Side-chain chemistry at an antibody interface with a phage tail assembly protein

The site considered here, on a phage tail assembly protein from Pasteurellaceae, mixes nonpolar side chains with acidic and basic ones across helices and loops. A binder must cover the nonpolar surface while leaving nearby charges either paired or exposed to water. The binder is an antibody Fv, whose residues are marked VH or VL and numbered sequentially along each chain, without an antibody numbering scheme. All structures and binding outcomes are computational estimates, and none has been measured.

Target sequence: MSNQAVETLKNLRVYTTYQLKHPVDLADGTRLTEINLRRLKGKDLGDFEEKRLDSKHEYQMVKFFVNRLSNLTFEDIDELDGIDINGLTVLIVDLLLEGKPKASES

Starting design, which serves as the initial lead: VH: QITLKESGPTLVKPTQTLTLTCTFSGFSLSTSDYAVSWIRQPPGKALEWLASIFSDDEKDNNPSLKSRLTVTKDTSKNQVVLTMTNMDPVDTATYYCARMDHRNYRGNIFDIWGQGTLVTVSS VL: DIQMTQSPSSLSTSVGDRVTITCRASQDIIVYLAWYQQKPGKAPKLLIYAAKYLQSGVASRFSGSGSGTDFTFTISSLQPEDVATYFCQQSGGDTLTFGQGTKLEIK

Backbone model:
């Protein structure tokens, strides 16, 4: 298997990218400027349903999916700016509703 | 088929207590997916959310009316009861009960409404 | 409380025209905005949830967009049965609040 084939498999895991408005320095010393997310799978949905969260637990939902779909730890997510948490919430809601009839997209 | 219906007095005198009952069918308050809410609309004016009651008996009230509102439920009868004290002519409105979709990514929306009942507060 | 400012307050246009209504929230509500239709003497009907998703059984000419504080509702081609008052509802804060409504009429 060539290095190009391995790199292609890595790239196929990235479905969407969220650009941080407020980059952060992580505990490992890296500077985070973007978060790469893979596609949702049935196991992700099933595991989330077992947590039995509702609309009063929005941050816990966002934290679950960002941790599950990216390489960020829960601690990394807790360091993000509130504006970026809101942006990630938009993205996560869109991922969860993907496949439902959209009423928009001009 | 999912339905909700408001019942109670249509005329109340100032200072009296209003009690309205919402009787619903086709769903239950046995899970956190749904709540039942009360919303009112004065004639020709905007809707105003009053209160919500959830499967676990948690309640959210409009803070501007909190001291006047009590909401309770009877799960065995599929009923929710609103009590609003010290009624005033400005409380004249159509009162609705509605099902609230309470799931995370749905955003606390009112997907099924009762027909509403007009309550007039007048001497 | 999060105030919802809706524009315009009324609108008169022709069958087949594109209709656009906006709501502005006084605070960031992410995507937690719904759009309702209400005809005289009737209960509201949910059309759009989570800013842009169509409720089951709602015609595809209705659409929504936006996030944060600025939201738009669109009817792509106005039909006679669309004469109604339209309003938004936010649930991004601790309370639930509604826009004052836009009365839509046909010329």
């Amino acid at each position: 298997m060539s290095n190009q084939a391995v790199e292609t498999l890595k790239n196929l895991r990235v479905y969407t990218t969220y650009q941080l408005k407020h980059p952060v320095d992580l505990a490992d010393g890296t500077r985070l400027t973007e978060i790469n997310l893979r596609r949702l799978k049935g196991k992700d949905l099933g595991d989330f349903e077992e947590k039995r969260l509702d609309s009063k637990h929005e941050y816990q939902m966002v934290k679950f999916f960002v941790n599950r779909l990216s390489n960020l730890t829960f601690e990394d997510i807790d360091e993000l700016d509130g504006i970026d948490i809101n942006g990630l919430t938009v993205l996560i809601v869109d991922l969860l509703l993907e496949g439902k009839p959209k009423a928009s997209e001009s | 088929q999912i339905t909700l219906k408001e019942s109670g007095p249509t005329l109340v005198k100032p200072t009296q207590t209003l009690t309205l009952t919402c009787t619903f069918s086709g769903f239950s308050l046995s899970t956190s997916d749904y709540a039942v809410s009360w919303i009112r609309q004065p004639p020709g004016k905007a809707l105003e959310w009053l209160a919500s009651i959830f499967s676990d008996d948690e309640k959210d009230n409009n803070p501007s009316l909190k001291s006047r509102l009590t909401v309770t439920k009877d799960t065995s009868k599929n009923q929710v009861v609103l009590t609003m004290t010290n009624m005033d002519p400005v409380d004249t409105a159509t009162y609705y009960c509605a099902r609230m979709d309470h799931r995370n990514y749905r955003g606390n929306i009112f997907d099924i409404w009762g027909q509403g009942t007009l309550v007039t507060v007048s001497s | 409380d999060i105030q919802m400012t809706q524009s315009p307050s009324s609108l008169s246009t022709s069958v087949g025209d594109r209709v656009t209504i906006t709501c502005r929230a006084s605070q960031d509500i992410i995507v937690y905005l719904a759009w309702y239709q209400q005809k005289p003497g009737k209960a509201p009907k949910l059309l759009i949830y989570a800013a842009k998703y169509l409720q089951s059984g709602v015609a595809s000419r209705f659409s929504g967009s936006g996030s944060g504080t600025d939201f738009t509702f669109t009817i792509s081609s106005l039909q006679p049965e669309d004469v109604a008052t339209y309003f938004c509802q936010q649930s991004g804060g601790d309370t639930l609040t509604f826009g004052q409504g836009t009365k839509l009429e046909i010329k």

1. The swaps VL I30L and VL Y32K are made together in CDR-L1. The isoleucine rests against target N86 and T89, while the tyrosine lies against target E58 and T89 and hydrogen-bonds to that glutamate. The pair is predicted to be neutral, and the starting design remains the current lead. Leucine keeps the same partners and lysine forms a salt bridge with target E58, but the ring's contact with T89 is gone. VH F54 and VH H102 also lose contact with target K56, and the histidine loses a hydrogen bond to target S55. These losses may offset the new charge pair.

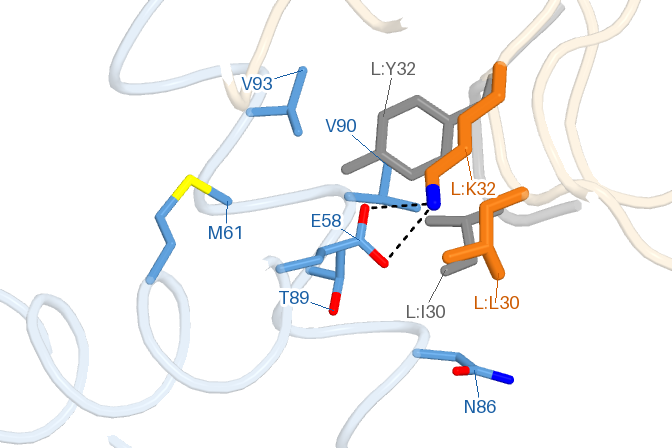
VL I30L and VL Y32K near target E58, M61, N86, T89, V90 and V93, with old side chains in gray, new ones in orange and target residues in blue. Dashes in these pictures mark polar contacts in a single prediction; the discussion ignores those that don't recur across predictions.

2. VL D28T replaces a CDR-L1 aspartate that hydrogen-bonds to target N86. The calculation is essentially indifferent, and the swap is not kept. Threonine only grazes N86, which suggests that the original bond contributes little, as is common when water can satisfy both partners.

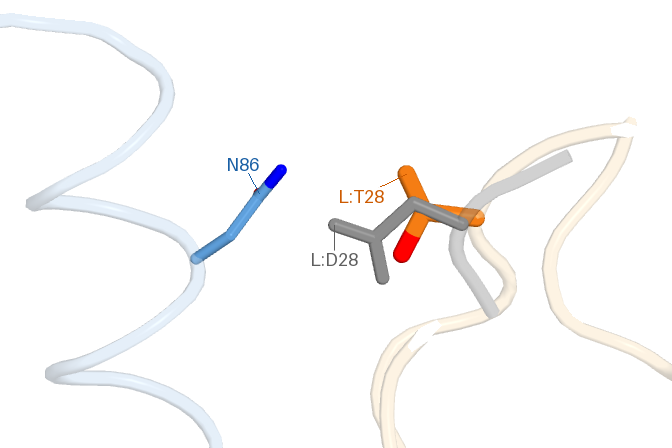
VL D28T beside target N86.

3. VH N104P alters a CDR-H3 asparagine that touches target D54 and M61 and hydrogen-bonds to the D54 backbone. The swap is favored by the calculation and enters the current lead. Proline gives up the hydrogen bond but keeps both neighbors and also reaches target F48 and L53. Its nonpolar ring probably suits this cluster of phenylalanine, leucine and methionine better than an amide does, and its restricted backbone may steady the loop.

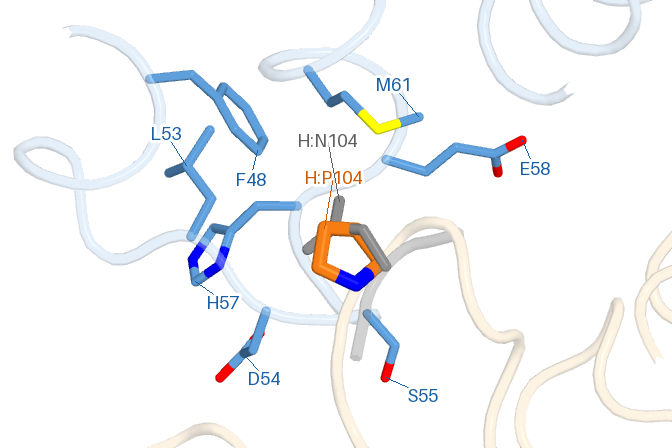
VH N104P among target F48, L53, D54, M61 and neighboring residues.

4. In CDR-L2, VL Y53M replaces a tyrosine that hydrogen-bonds to target D94 and lies against target L97 and K102. The swap is predicted to be severely damaging and is set aside. The variant cannot be placed reliably on the target, so its contacts are unknown. A flexible methionine presumably cannot replace the combination of a flat packing surface and a hydroxyl that donates to a carboxylate.

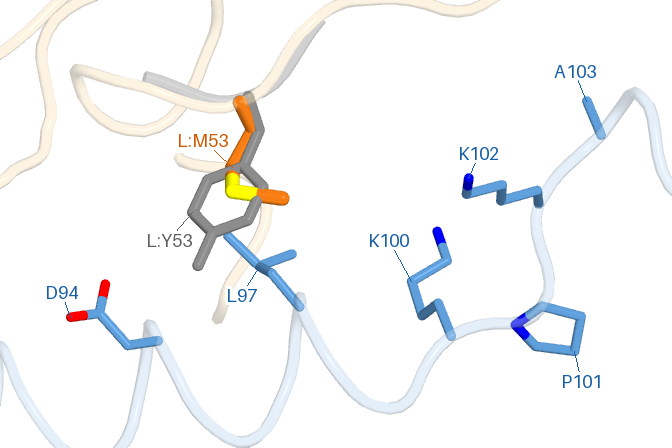
VL Y53M with target D94, L97 and K100 through A103.

5. VL K52G removes the adjacent side chain, which forms a salt bridge with target D94 while its backbone hydrogen-bonds to that of target A103. The calculation disfavors the swap, leaving the current lead unchanged. Glycine preserves the backbone bond but has no charge to offer D94. The lost salt bridge is the likely cost, perhaps with added loop flexibility.

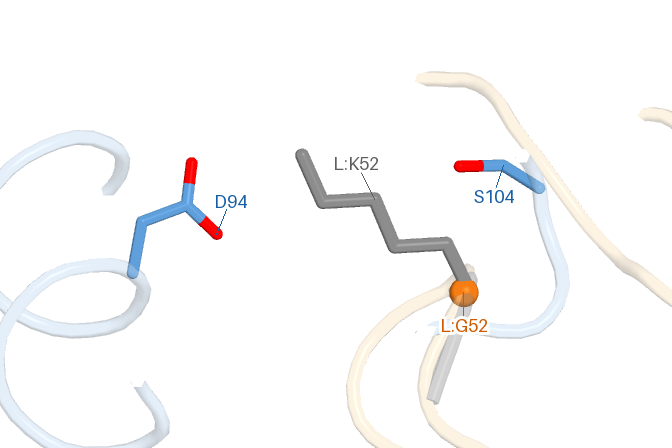
VL K52G with target D94 and S104.

6. This trial combines VH P104N with VL I30S. The proline sits against target F48, L53, D54 and M61, and the isoleucine against target N86 and T89. The combination is strongly disfavored and is dropped. No dependable bound arrangement emerges for inspection. Both swaps put a polar group in place of a nonpolar one, which plausibly weakens separate parts of the interface at once, although their shares of the loss are uncertain.

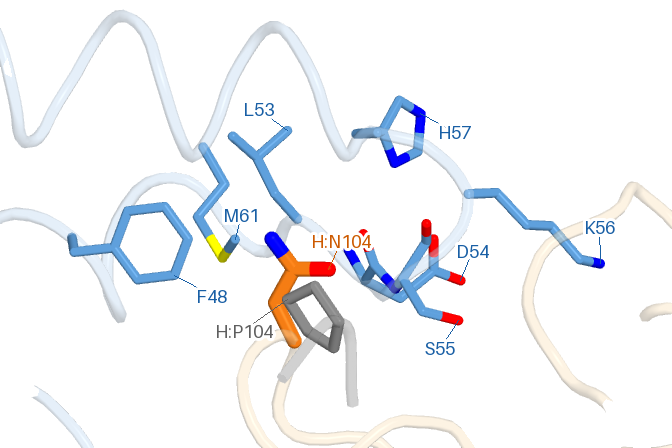
VH P104N with target F48, L53 through H57, and M61.

7. VH Y34F in CDR-H1 accompanies VH R106K in CDR-H3. The tyrosine has no consistent partner on the target, and the arginine only brushes target L97. Together the swaps are predicted to be advantageous, and both are carried forward. Their own contacts are unchanged and do not explain the gain. Elsewhere, VH Y105 gains contact with target F48 and V93, while hydrogen bonds from VH H102 to target D54 and from VL Y32 to target E58 disappear. VH E58 also comes close to the similarly charged target D54. Better seating of VH Y105 may outweigh these costs, but neither swap can be credited alone.

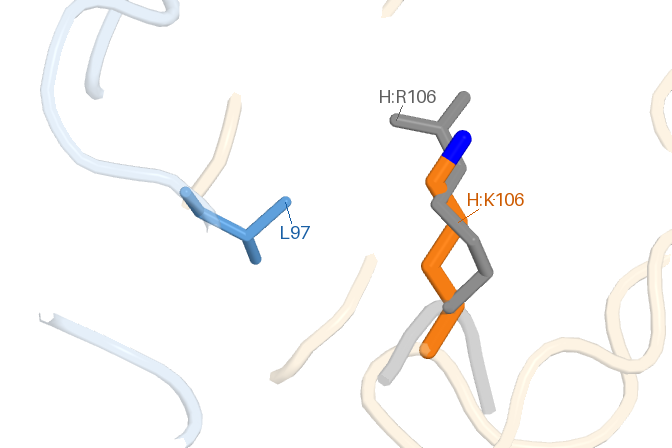
VH R106K beside target L97.

8. VH N108Q lengthens a CDR-H3 side chain whose amide hydrogen-bonds to target S55. The swap is predicted to be tolerated without benefit, so asparagine stays. Glutamine makes the same bond, suggesting that either amide can serve here. The close approach of VH E58 to target D54 is also relieved, with no evident reward.

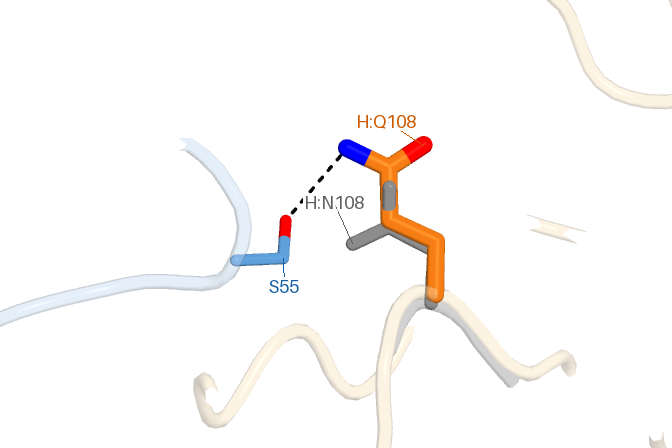
VH N108Q beside target S55.

9. VH P104N is now made alone, in a lead whose proline contacts target L53, D54 and M61. The calculation disfavors it heavily, and proline is retained. The asparagine makes no lasting contact with the target, and a new contact between VL Y32 and target V93 does not compensate. This supports the inference that proline holds the loop against the nonpolar cluster. Asparagine does reach the target in the starting design, so its behavior appears to depend on the surrounding sequence.

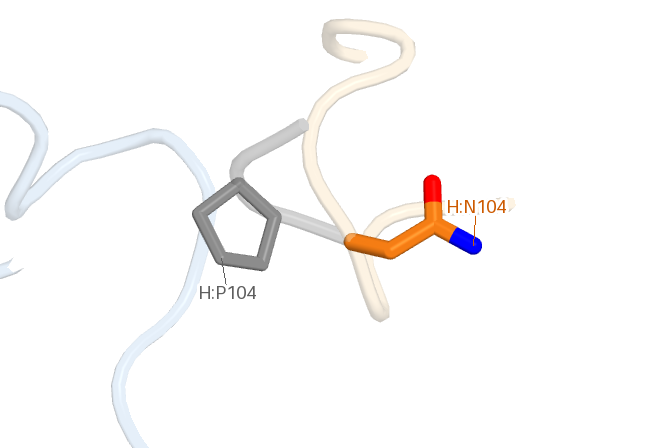
VH P104N with the old binder laid onto the new pose and no target residue near enough to be drawn.

10. VL V31L is paired with VL K52L. The CDR-L1 valine touches target V90 and V93, while the lysine pairs with target D94, bonds through its backbone to target A103 and lies near the positive target K102. The result is predicted to be highly damaging, and neither swap is kept. VL L31 retains the valine's partners, and VL L52 retains only the backbone bond. As with glycine, losing the salt bridge is a likely cause, despite the removal of a possible repulsion. A penalty from the larger residue at VL position 31 cannot be excluded.

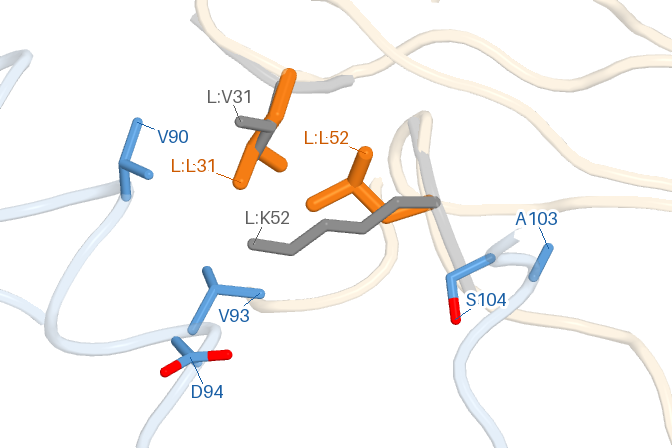
VL V31L and VL K52L with target V90, V93, D94, A103 and S104.

11. VH Y105S is made alongside VL K52R. The CDR-H3 tyrosine spans target F48, M61, V93, L96 and L97, and the lysine has the contacts just described. The calculation strongly disfavors the pair, and the current lead stands. Arginine reproduces the lysine's interactions, including the salt bridge, whereas serine reaches only target L96 and L97. Uncovering the nonpolar patch is therefore the more plausible cause, though neither swap is tested alone.

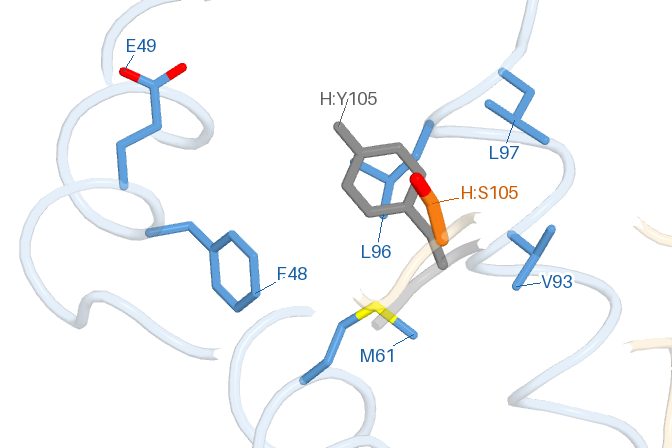
VH Y105S with target F48, E49, M61, V93, L96 and L97.

12. VH G107Y places an aromatic ring at a CDR-H3 glycine that makes only glancing contact with target S55. This swap is predicted to be very damaging and is discarded. The tyrosine lies against S55 and hydrogen-bonds to its backbone, and VL Y32 regains its bond to target E58. However, VH Y105 loses target F48, M61 and V93. The added bulk, or the loss of glycine's backbone freedom, probably shifts the loop and sacrifices packing worth more than the new bonds.

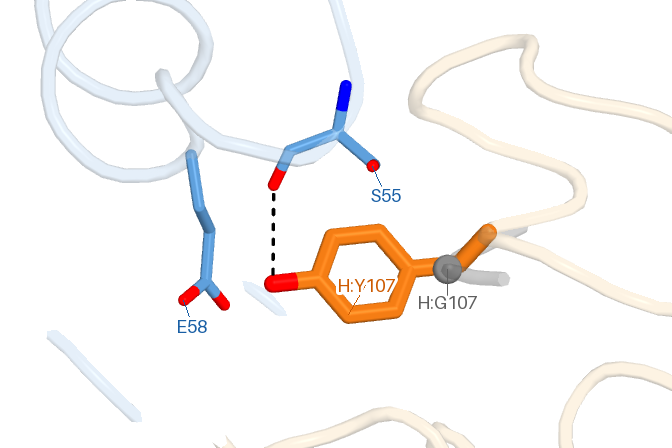
VH G107Y with target S55 and E58.

13. VL G92H adds a side chain to a CDR-L3 glycine that has no regular contact with the target. The calculation favors the swap, which joins the current lead. Histidine hydrogen-bonds to target E58, the glutamate that lost its bond to VL Y32 in trial 7. The gain probably comes from giving this carboxylate a partner without displacing other contacts, in contrast to the preceding glycine swap.

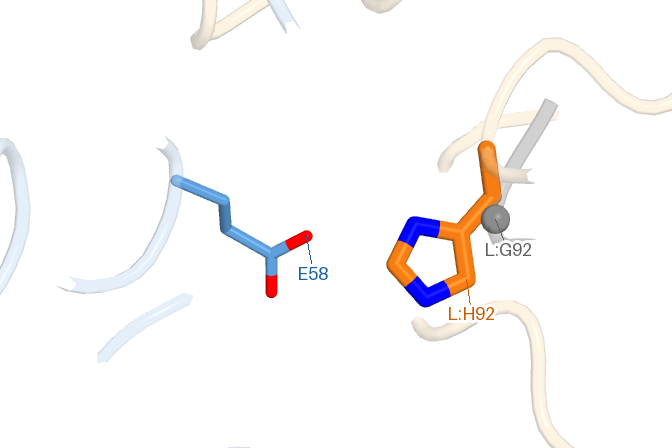
VL G92H beside target E58.

14. VH D56N neutralizes a CDR-H2 aspartate that does not persistently engage the target. The predicted effect is negligible, and the swap is not adopted. Asparagine likewise finds no partner, so this charge seems to matter little to the interface.

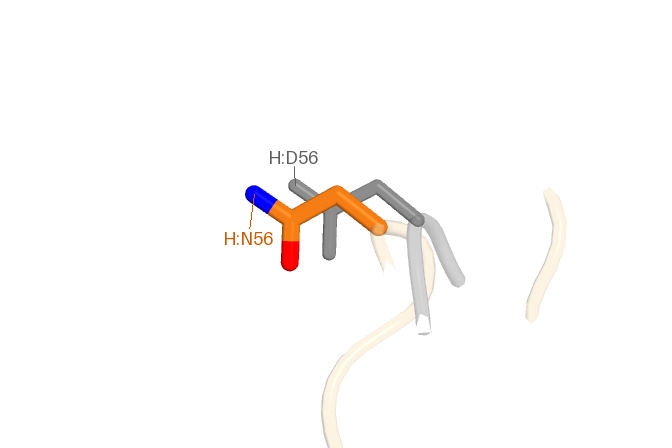
VH D56N, with no target residue close enough to be drawn.

15. VL V31P replaces the CDR-L1 valine lying against target V90 and V93. It is predicted to be tolerated, with no gain, and valine is kept. Proline touches only V90, and VH Y105 also loses contact with V93. Coverage of that target valine therefore appears dispensable when the rest of the nonpolar patch stays covered.

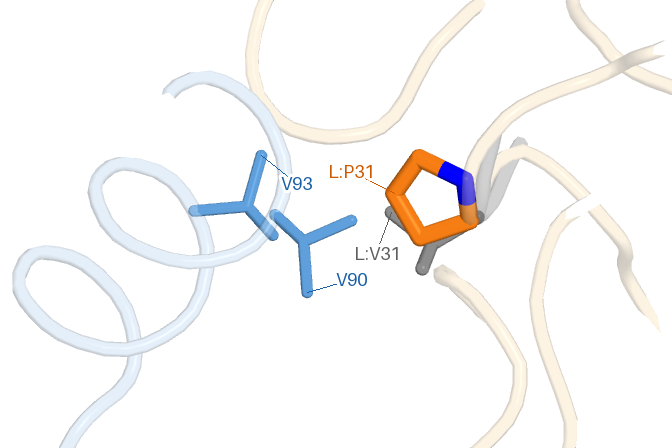
VL V31P with target V90 and V93.

16. VH E58Y changes a CDR-H2 glutamate that sits just within reach of target K56. The swap is disfavored by the calculation and is not retained. Tyrosine settles against K56, but the salt bridge between that lysine and VH D60 is lost. The ring contact seems a poor exchange for the charge pair, and removing the glutamate may also make the surroundings less suited to a lysine.

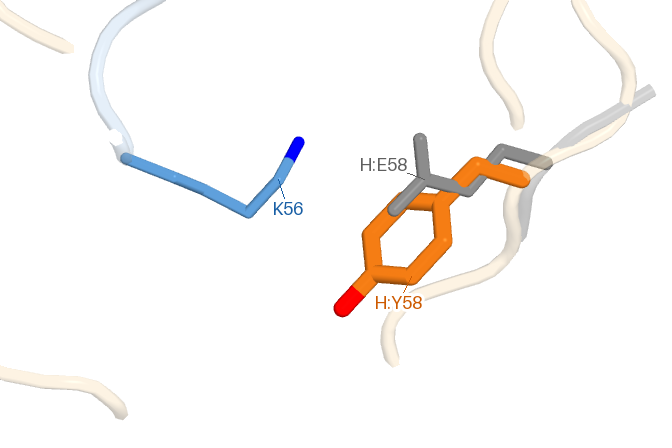
VH E58Y beside target K56.

The best design overall carries VH Y34F, VH N104P, VH R106K and VL G92H. The calculation strongly favors it over the starting design, and its interface is predicted with confidence.

Final design: VH: QITLKESGPTLVKPTQTLTLTCTFSGFSLSTSDFAVSWIRQPPGKALEWLASIFSDDEKDNNPSLKSRLTVTKDTSKNQVVLTMTNMDPVDTATYYCARMDHRPYKGNIFDIWGQGTLVTVSS VL: DIQMTQSPSSLSTSVGDRVTITCRASQDIIVYLAWYQQKPGKAPKLLIYAAKYLQSGVASRFSGSGSGTDFTFTISSLQPEDVATYFCQQSHGDTLTFGQGTKLEIK

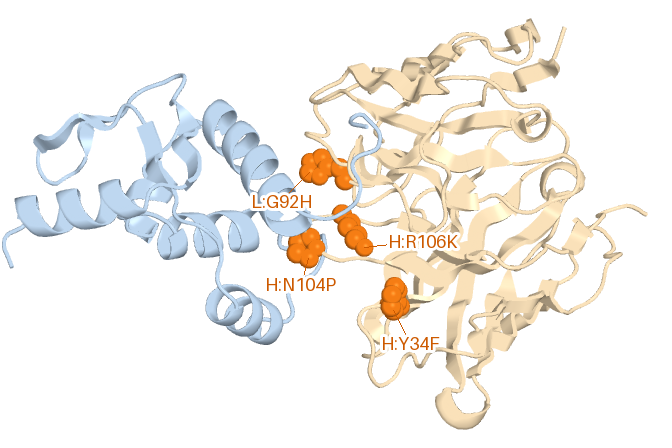
The whole final complex, with the target in pale blue, the binder in pale orange and side chains that differ from the start as orange spheres.

Against this target, the predictions favor a CDR-H3 that covers the nonpolar surface. Proline at VH 104 meets target F48, L53 and M61, and a large aromatic residue at VH 105 appears to extend that cover to target L96 and L97. Glycine at VH 107 seems to permit this arrangement.

Around that core, the predictions favor partners for the target's charges. Target D94 is served by a positive side chain at VL 52 and tyrosine at VL 53, target E58 by histidine at VL 92, and target K56 apparently by an acidic residue at VH 60. VL 28, VL 31, VH 56 and VH 108 tolerate the single swaps tried. The calculations argue against small polar residues over the nonpolar patch, against removing the partners of target D94, and against bulky additions that gain a local contact by displacing established packing or a salt bridge.